Client: The binder covers a patch of helix, strand and loop on a resolvase/invertase-type recombinase catalytic domain-containing protein from Nocardia terpenica.

The target sequence is: MLRAVGYINSALPGWPNNEDRVQRHARSLGYHLARVLVYSTSTVDDPIARLLNTARNYDAAAVITPTLEHIGGDPAPIRAVCDLEIIYPATTYART

The starting antibody Fv is: VH: EVQLVESGGGLVQPGGSLRLSCAASGFTDDNDYIHWVRQSPGKGLEWVARINPGFGYTRYADSVKGRFTISADTSKNTAYLQMNSLRAEDTAIYYCSRDRSDLVGLLDYWGQGTLVTVSS VL: DIQMTQSPILLSASVGDRVTITCRASQDIDDDLAWYQQRTNGSPRLLIYSASNLQSGVPSRFSGSRSGTDFTLTISSLQPEDEADYYCQQYDLDPATFGAGTKVEIK

Backbone model:
């Protein structure tokens, strides 16, 4: 079973319900959800850099997140490392 | 309960080879990593290598890359460390350890260790 | 590689004393910091994970805290069985790295 890392920006609406939704989405796509990162902008200097470090360290094939807004709107940094799976709307941004 | 038992340590000359084994009981999750960590008086605790036995993902410390090979046989619940081109600085107690798959690198189960001595 | 600087190297204290061991990371490691206990002739045993979470089965006199890149292990009331070496470890960035250790002796 390929591995995924979940990412949630806790400053956005829907938290903590987003953790359950990330878990369910990973299961529906057949991923093992190895870790879920929950950050607010006040607790971490560079959340995307830390997400990418975790994705590499956990041998993740995908990052799963509720919407593009959670990662700041730009899929490119994640796609350089692995697939990006958006839940709303359900969308796969394939690794480049 | 998870138990880890290392074996295969011993005395070897520089340039020699050894194969260490880590027999795990209670090992049932394809997503758990098995690590080798060594301990010596000069360098203390030093991470050596890890493997995800289910998928074969491997990582090595720079100090051993090219000389050591980690592998696993899931049918035997056993991980191995093949150590080639051994050097005096490889002298250490070698532990195998298991991490939590949700916190890679967090070592919550440790074996008792096996001593490797590299000396002429 | 992230360097973990641990202090003191040696600590001698009496039963009942409050003991504090510190560990400094050379860069931000989030909360990805563990503390291990190693008794003479024993293997490392996980005490604290994620900087402050107590591992199951570990006595409540052990606690961990973080301030930036400075991490602290505290034993609130030292017991005879706590005589051991203590190590911190970061698991944020490959390769995982350990502090040099603190030997705690009972006086």
């Amino acid at each position: 079973m390929l591995r995924a890392v979940g990412y949630i920006n806790s400053a956005l609406p829907g938290w903590p319900n987003n953790e359950d939704r990330v878990q369910r989405h990973a299961r529906s796509l057949g991923y093992h959800l190895a870790r879920v990162l929950v950050y607010s902008t006040s607790t971490v200097d560079d959340p995307i850099a830390r997400l990418l470090n975790t994705a590499r360290n956990y041998d993740a094939a995908a990052v799963i997140t509720p919407t593009l807004e959670h990662i700041g709107g730009d899929p490119a940094p994640i796609r350089a490392v692995c697939d990006l799976e958006i839940i709303y709307p359900a969308t796969t941004y394939a690794r480049t | 309960e998870v138990q880890l038992v290392e074996s295969g340590g011993g005395l070897v000359q520089p340039g020699g080879s050894l194969r260490l084994s880590c027999a795990a009981s209670g090992f049932t999750d394809d997503n758990d990593y098995i690590h080798w960590v060594r301990q010596s008086p000069g360098k203390g605790l030093e991470w050596v290598a890890r493997i995800n036995p289910g998928f074969g993902y491997t990582r090595y410390a720079d100090s051993v890359k090219g000389r050591f090979t980690i592998s696993a046989d899931t049918s035997k619940n056993t991980a191995y460390l093949q150590m080639n081109s051994l050097r005096a600085e490889d002298t250490a107690i070698y532990y195998c350890s298991r991490d939590r798959s949700d916190l890679v690198g967090l070592l919550d189960y440790w074996g008792q260790g096996t001593l490797v001595t590299v000396s002429s | 590689d992230i360097q973990m600087t641990q202090s003191p190297i040696l600590l001698s204290a009496s039963v009942g004393d409050r003991v504090t061991i510190t560990c400094r990371a050379s860069q931000d490691i989030d909360d990805d910091l563990a503390w291990y206990q190693q008794r003479t002739n024993g293997s490392p045993r996980l005490l604290i994970y994620s900087a402050s979470n107590l591992q199951s089965g570990v006595p409540s006199r052990f606690s961990g805290s973080r301030s930036g890149t400075d991490f602290t292990l505290t034993i609130s009331s030292l017991q005879p069985e706590d005589e051991a070496d203590y190590y911190c470890q970061q698991y944020d960035l490959d390769p995982a790295t350990f502090g040099a250790g603190t030997k705690v002796e009972i006086k």

Consultant: I number residues sequentially along each chain. All structures and binding effects here are model predictions, not experimental findings.

Client: The first trial is light-chain D30E, in CDR-L1. D30 lies against target R50 and forms a salt bridge with it. How would you rate the change?

Consultant: Harmful, by prediction. The variant has no reliable placement on the target. Glutamate keeps the charge, so its extra length may be the difficulty.

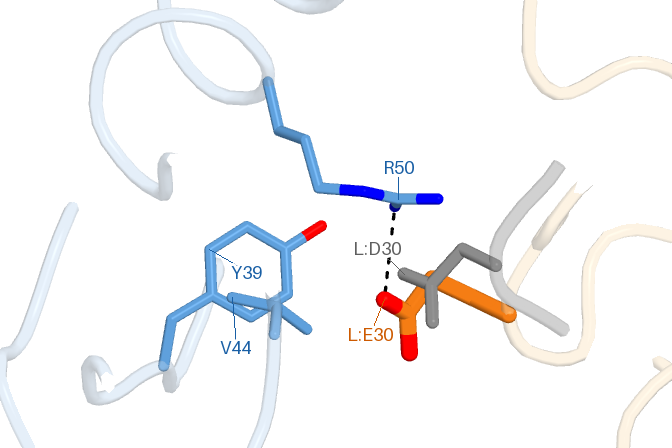
Light-chain D30E near target Y39, V44 and R50, with the old side chain gray, the new one orange and target residues blue. The close-ups each come from a single predicted structure, whose polar contacts are dashed; a bond that most other predictions lack is treated as absent in the text.

Client: Suppose heavy-chain F55L and D102G come in together. F55, in CDR-H2, rests on target M1, while D102, in CDR-H3, grazes target A34, R35 and Y58. What happens?

Consultant: Predicted binding weakens, and no dependable pose emerges. Losing the ring or loosening the loop with glycine could be responsible, but this trial cannot separate them.

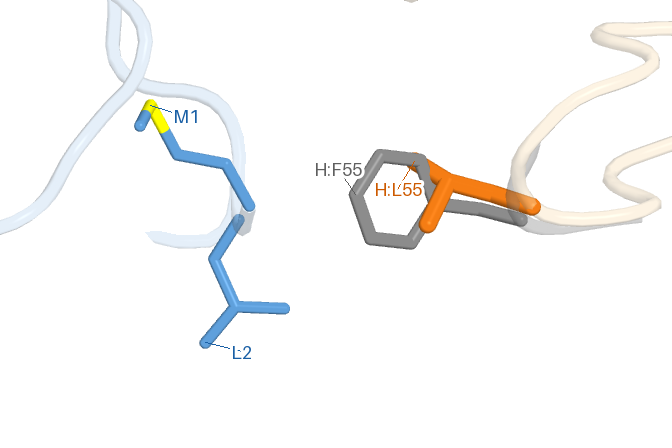
Heavy-chain F55L laid onto the earlier design's pose, with target M1 and L2.

Client: Heavy-chain Y57, also in CDR-H2, presses against target R3 and D59. Would Y57V make the binder better?

Consultant: Probably not; it is predicted to be worse, with an uncertain docking position. Valine may be too small to replace the ring.

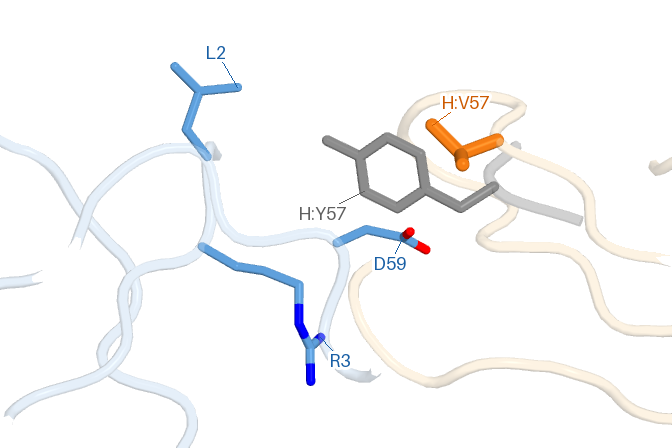
Heavy-chain Y57V with target L2, R3 and D59.

Client: Does heavy-chain Y57I, replacing that same ring against target R3 and D59, outperform the starting design?

Consultant: No, it underperforms in the prediction, again without a settled pose. Both branched side chains fall short, suggesting that a flat aromatic face matters more than hydrophobicity alone.

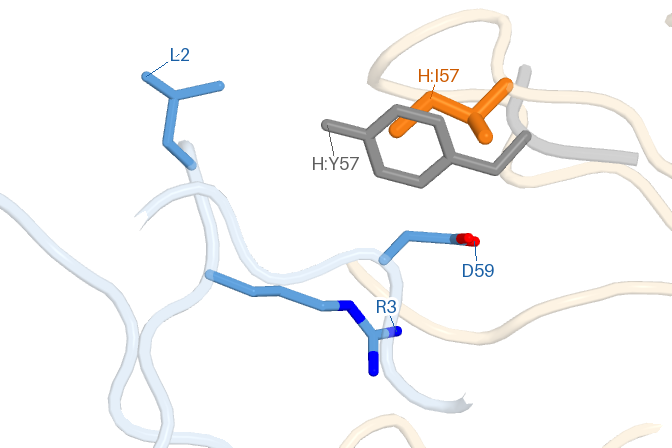
Heavy-chain Y57I with target L2, R3 and D59.

Client: Light-chain D94, in CDR-L3, only brushes target N57. In what direction, if any, would D94T move binding?

Consultant: Upward, by prediction, so this becomes the working design. T94 hydrogen-bonds to target N57. Heavy-chain R50 gains a salt bridge to target D59, while heavy-chain N31 loses its backbone bond to target R3. A small neutral hydroxyl seems to suit the asparagine's amide better than a carboxylate does.

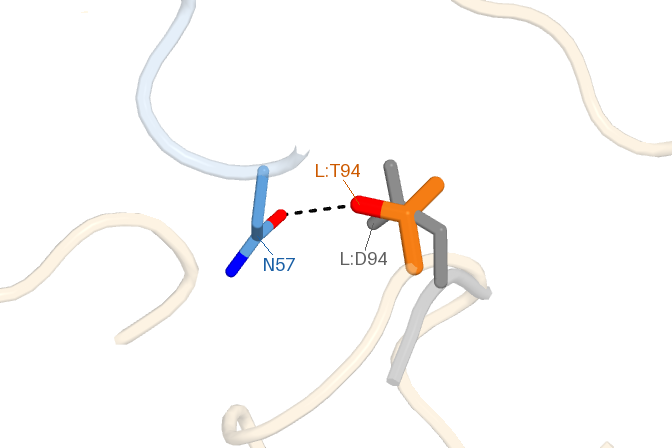
Light-chain D94T with target N57.

Client: Heavy-chain Y57 now leans on target D59. What does Y57F do to binding?

Consultant: Nothing notable is predicted, so we keep tyrosine. Phenylalanine makes the same contact, implying that the ring matters and the hydroxyl is dispensable.

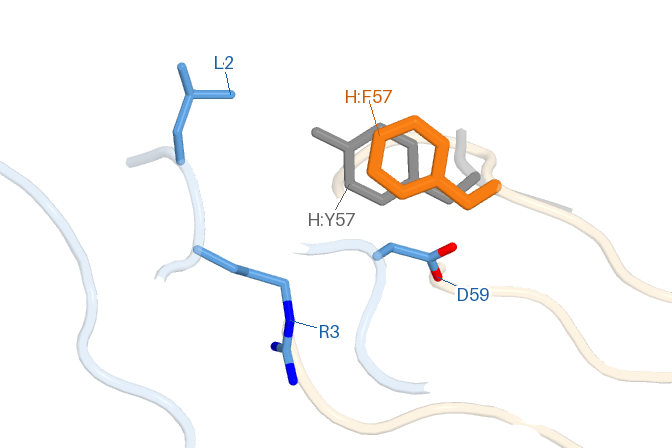
Heavy-chain Y57F with target L2, R3 and D59.

Client: Heavy-chain R50, in CDR-H2, hydrogen-bonds to the backbone and side chain of target N57 and pairs with target D59. How do you rate R50W?

Consultant: Very harmful, by prediction, leaving no trustworthy pose. Tryptophan has neither arginine's charge nor its spread of hydrogen-bond donors, and its bulk may also obstruct this polar spot.

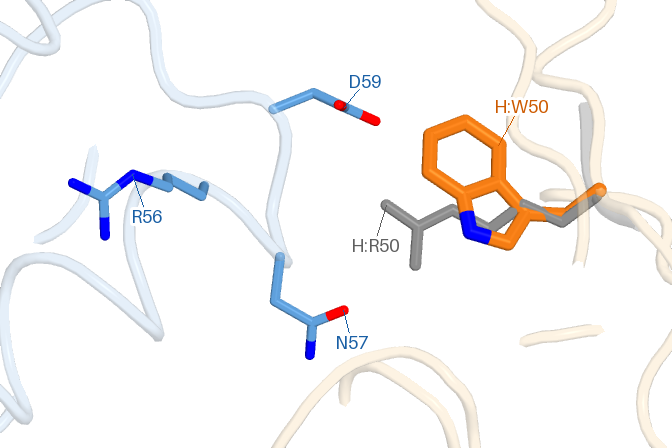
Heavy-chain R50W laid onto the earlier design's pose, with target R56, N57 and D59.

Client: In the working design, light-chain D30 hydrogen-bonds to target Y39. Suppose we introduce D30T?

Consultant: Binding is expected to improve, and we carry it forward. T30 nestles against target Y39 and R50, although light-chain D92 loses a backbone bond to target N57. Given the glutamate result, compactness may count for more here than negative charge.

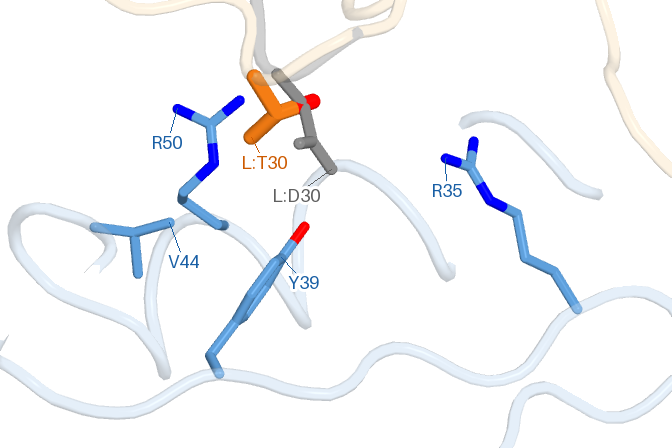
Light-chain D30T with target R35, Y39, V44 and R50.

Client: Heavy-chain L103, in CDR-H3, has only glancing contact with target R35 and Y58. Would L103V be better?

Consultant: Probably not; predicted binding drops, so leucine stays. Valine skims only target Y58, and a salt bridge gained between light-chain D28 and target R50 does not compensate. Leucine's reach toward target R35 may be useful.

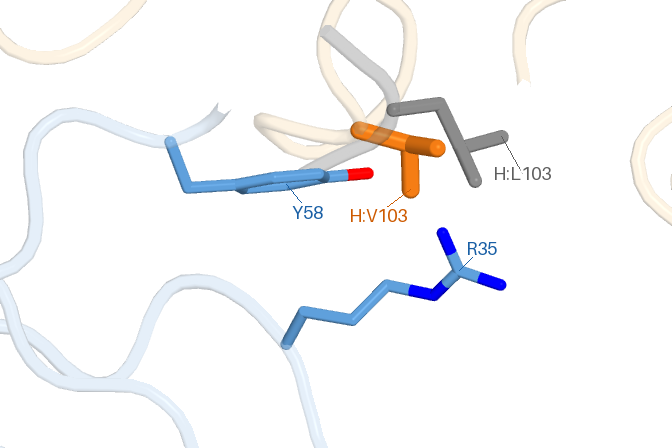
Heavy-chain L103V with target R35 and Y58.

Client: Light-chain L93, in CDR-L3, sits against target N53. Does L93Y outperform the working design?

Consultant: No, it is predicted to be on par, and we leave it out. Tyrosine contacts target N53 and R50, hydrogen-bonding to the latter, and light-chain D92 gains backbone bonds to target N53 and N57. Light-chain T30 loses touch with target R50, however, so the gains may be offset.

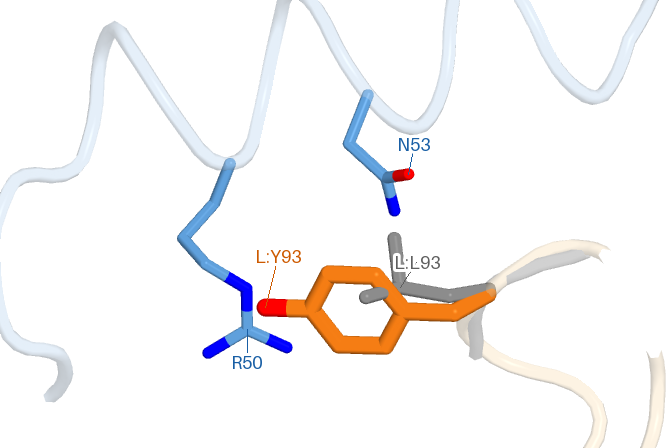
Light-chain L93Y with target R50 and N53.

Client: Heavy-chain D102 still just grazes target A34, R35 and Y58. Which way would D102H move binding?

Consultant: Sharply downward in the prediction, with no convincing pose. Such light contacts hardly explain it. The earlier glycine variant also removed this aspartate, so its charge or its effect on loop shape may matter.

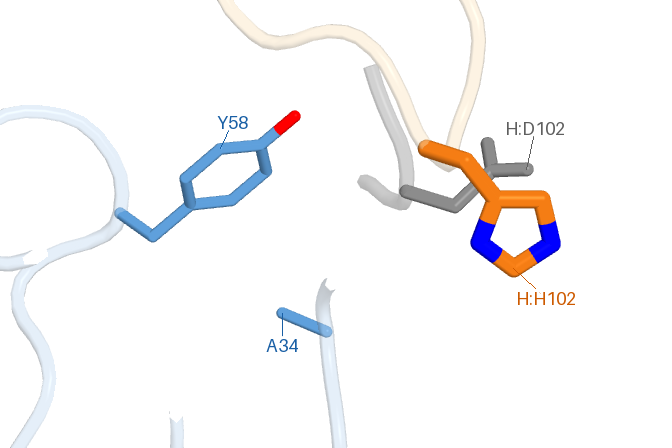
Heavy-chain D102H with target A34 and Y58.

Client: Heavy-chain R100, in CDR-H3, has no persistent contact with the target. What does R100N do?

Consultant: It strengthens predicted binding and joins the working design. Asparagine makes no lasting contact either, but heavy-chain D102 gains a hydrogen bond to target H32, and light-chain D28 a salt bridge to target R50. The effect looks indirect, perhaps through loop shape or less positive charge near an arginine-rich surface.

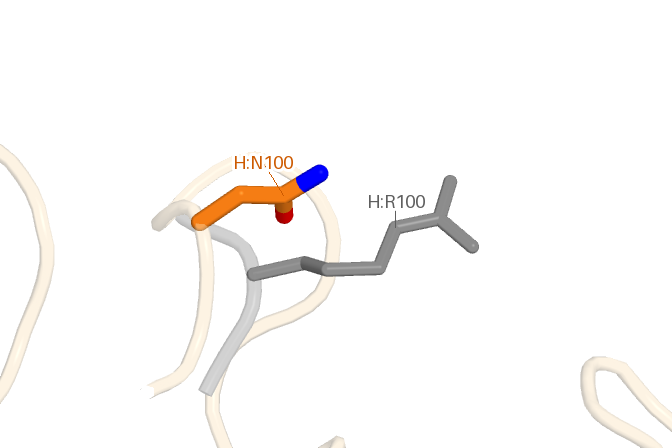
Heavy-chain R100N, with no target residue close enough to be drawn.

Client: Heavy-chain F55 rests on target M1 and L2, and heavy-chain Y57 on target D59. How do you rate F55Y together with Y57F?

Consultant: Neutral, by prediction, so the pair is not kept. Both rings retain their contacts, Y55 adds hydrogen bonds to the backbone of target M1 and L2, and light-chain D92 regains its backbone bond to target N57. The new bonds may merely replace bonds to water.

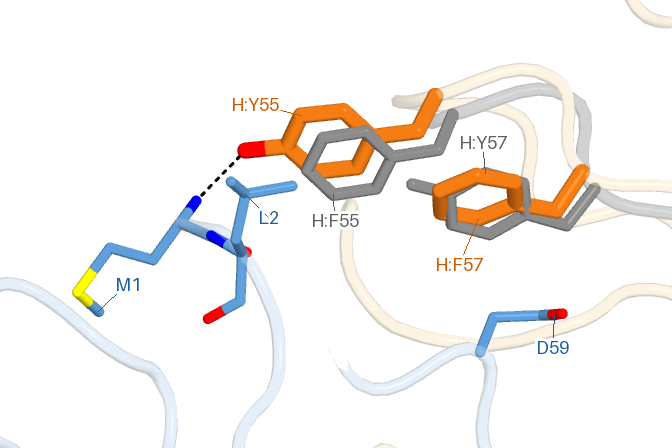
Heavy-chain F55Y and Y57F with target M1, L2 and D59.

Client: Suppose we combine heavy-chain Y57F with light-chain L93S, where the old residues lie against target D59 and N53, respectively?

Consultant: Predicted binding improves, and both are kept. F57 stays against target D59, while S93 hydrogen-bonds to target N53. New backbone bonds join light-chain D92 to target N53 and heavy-chain S101 to target H32, and heavy-chain V104 meets target R3. Light-chain D28 and T30 lose hold of target R50. Y57F alone was neutral earlier, which points toward the serine, but L93S is never tried alone.

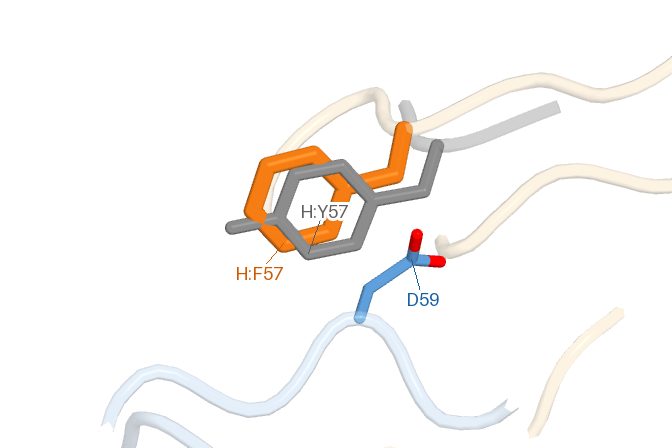
Heavy-chain Y57F with target D59.

Client: Light-chain S93 now hydrogen-bonds to target N53. Would S93H make the binder better?

Consultant: Probably not; it is predicted to be worse, so serine stays. Histidine keeps the bond and adds packing against target N53, and light-chain T30 returns to target R50. But light-chain D92 loses a hydrogen bond to target N53, and heavy-chain S101 its backbone bond to target H32. The ring may shift its neighbors, though tyrosine matched leucine here, so size alone is an incomplete explanation.

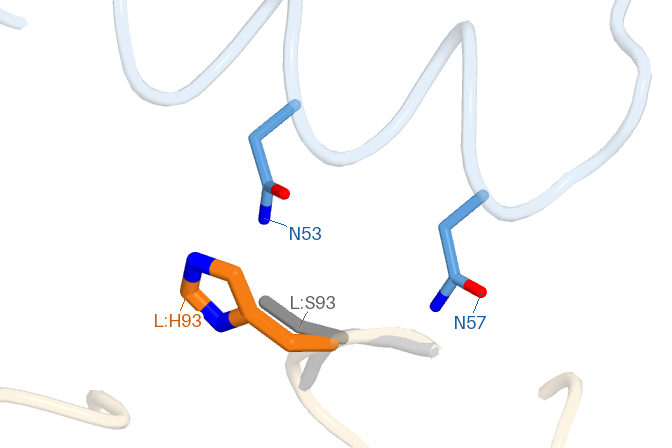
Light-chain S93H with target N53 and N57.

Client: Which design is best overall?

Consultant: The one with heavy-chain Y57F and R100N and light-chain D30T, L93S and D94T. It is predicted to bind far better than the start, with a confidently modelled interface.

Its sequence is: VH: EVQLVESGGGLVQPGGSLRLSCAASGFTDDNDYIHWVRQSPGKGLEWVARINPGFGFTRYADSVKGRFTISADTSKNTAYLQMNSLRAEDTAIYYCSRDNSDLVGLLDYWGQGTLVTVSS VL: DIQMTQSPILLSASVGDRVTITCRASQDITDDLAWYQQRTNGSPRLLIYSASNLQSGVPSRFSGSRSGTDFTLTISSLQPEDEADYYCQQYDSTPATFGAGTKVEIK

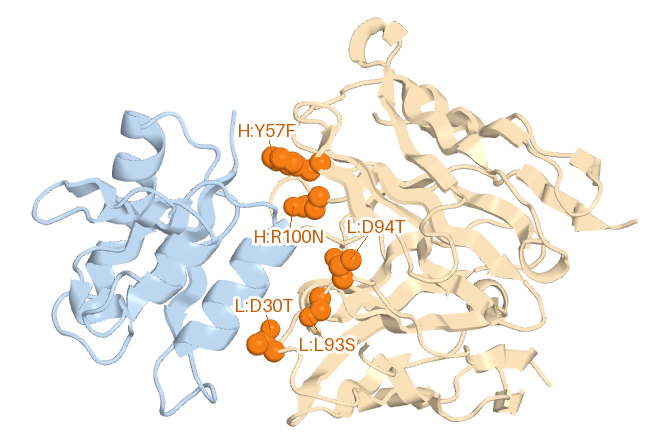
The whole final complex, with the target pale blue, the binder pale orange and side chains that differ from the start as orange spheres.

Client: So what does this target want from a binder?

Consultant: The predictions favor a polar network around target R56, N57 and D59, carried by heavy-chain R50, R59 and Y33. Beside it, they favor aromatic rings at heavy-chain 55, over target M1 and L2, and 57, against target D59. Along the target helix, small hydroxyl side chains at light-chain 93 and 94 suit target N53 and N57, while light-chain D92 and D32 pair with target R50 and R35.

In CDR-H3, they favor asparagine over arginine at 100, aspartate at 102 for target H32, leucine at 103 for target R35, and valine at 104 against target R3 and Y58. Compact threonine is preferred at light-chain 30, even without a lasting contact.

They argue most strongly against tryptophan at heavy-chain 50 and histidine at heavy-chain 102. They also disfavor valine or isoleucine at heavy-chain 57, valine at heavy-chain 103, glutamate at light-chain 30 and histidine at light-chain 93. Extra contacts alone do not reliably improve predicted binding.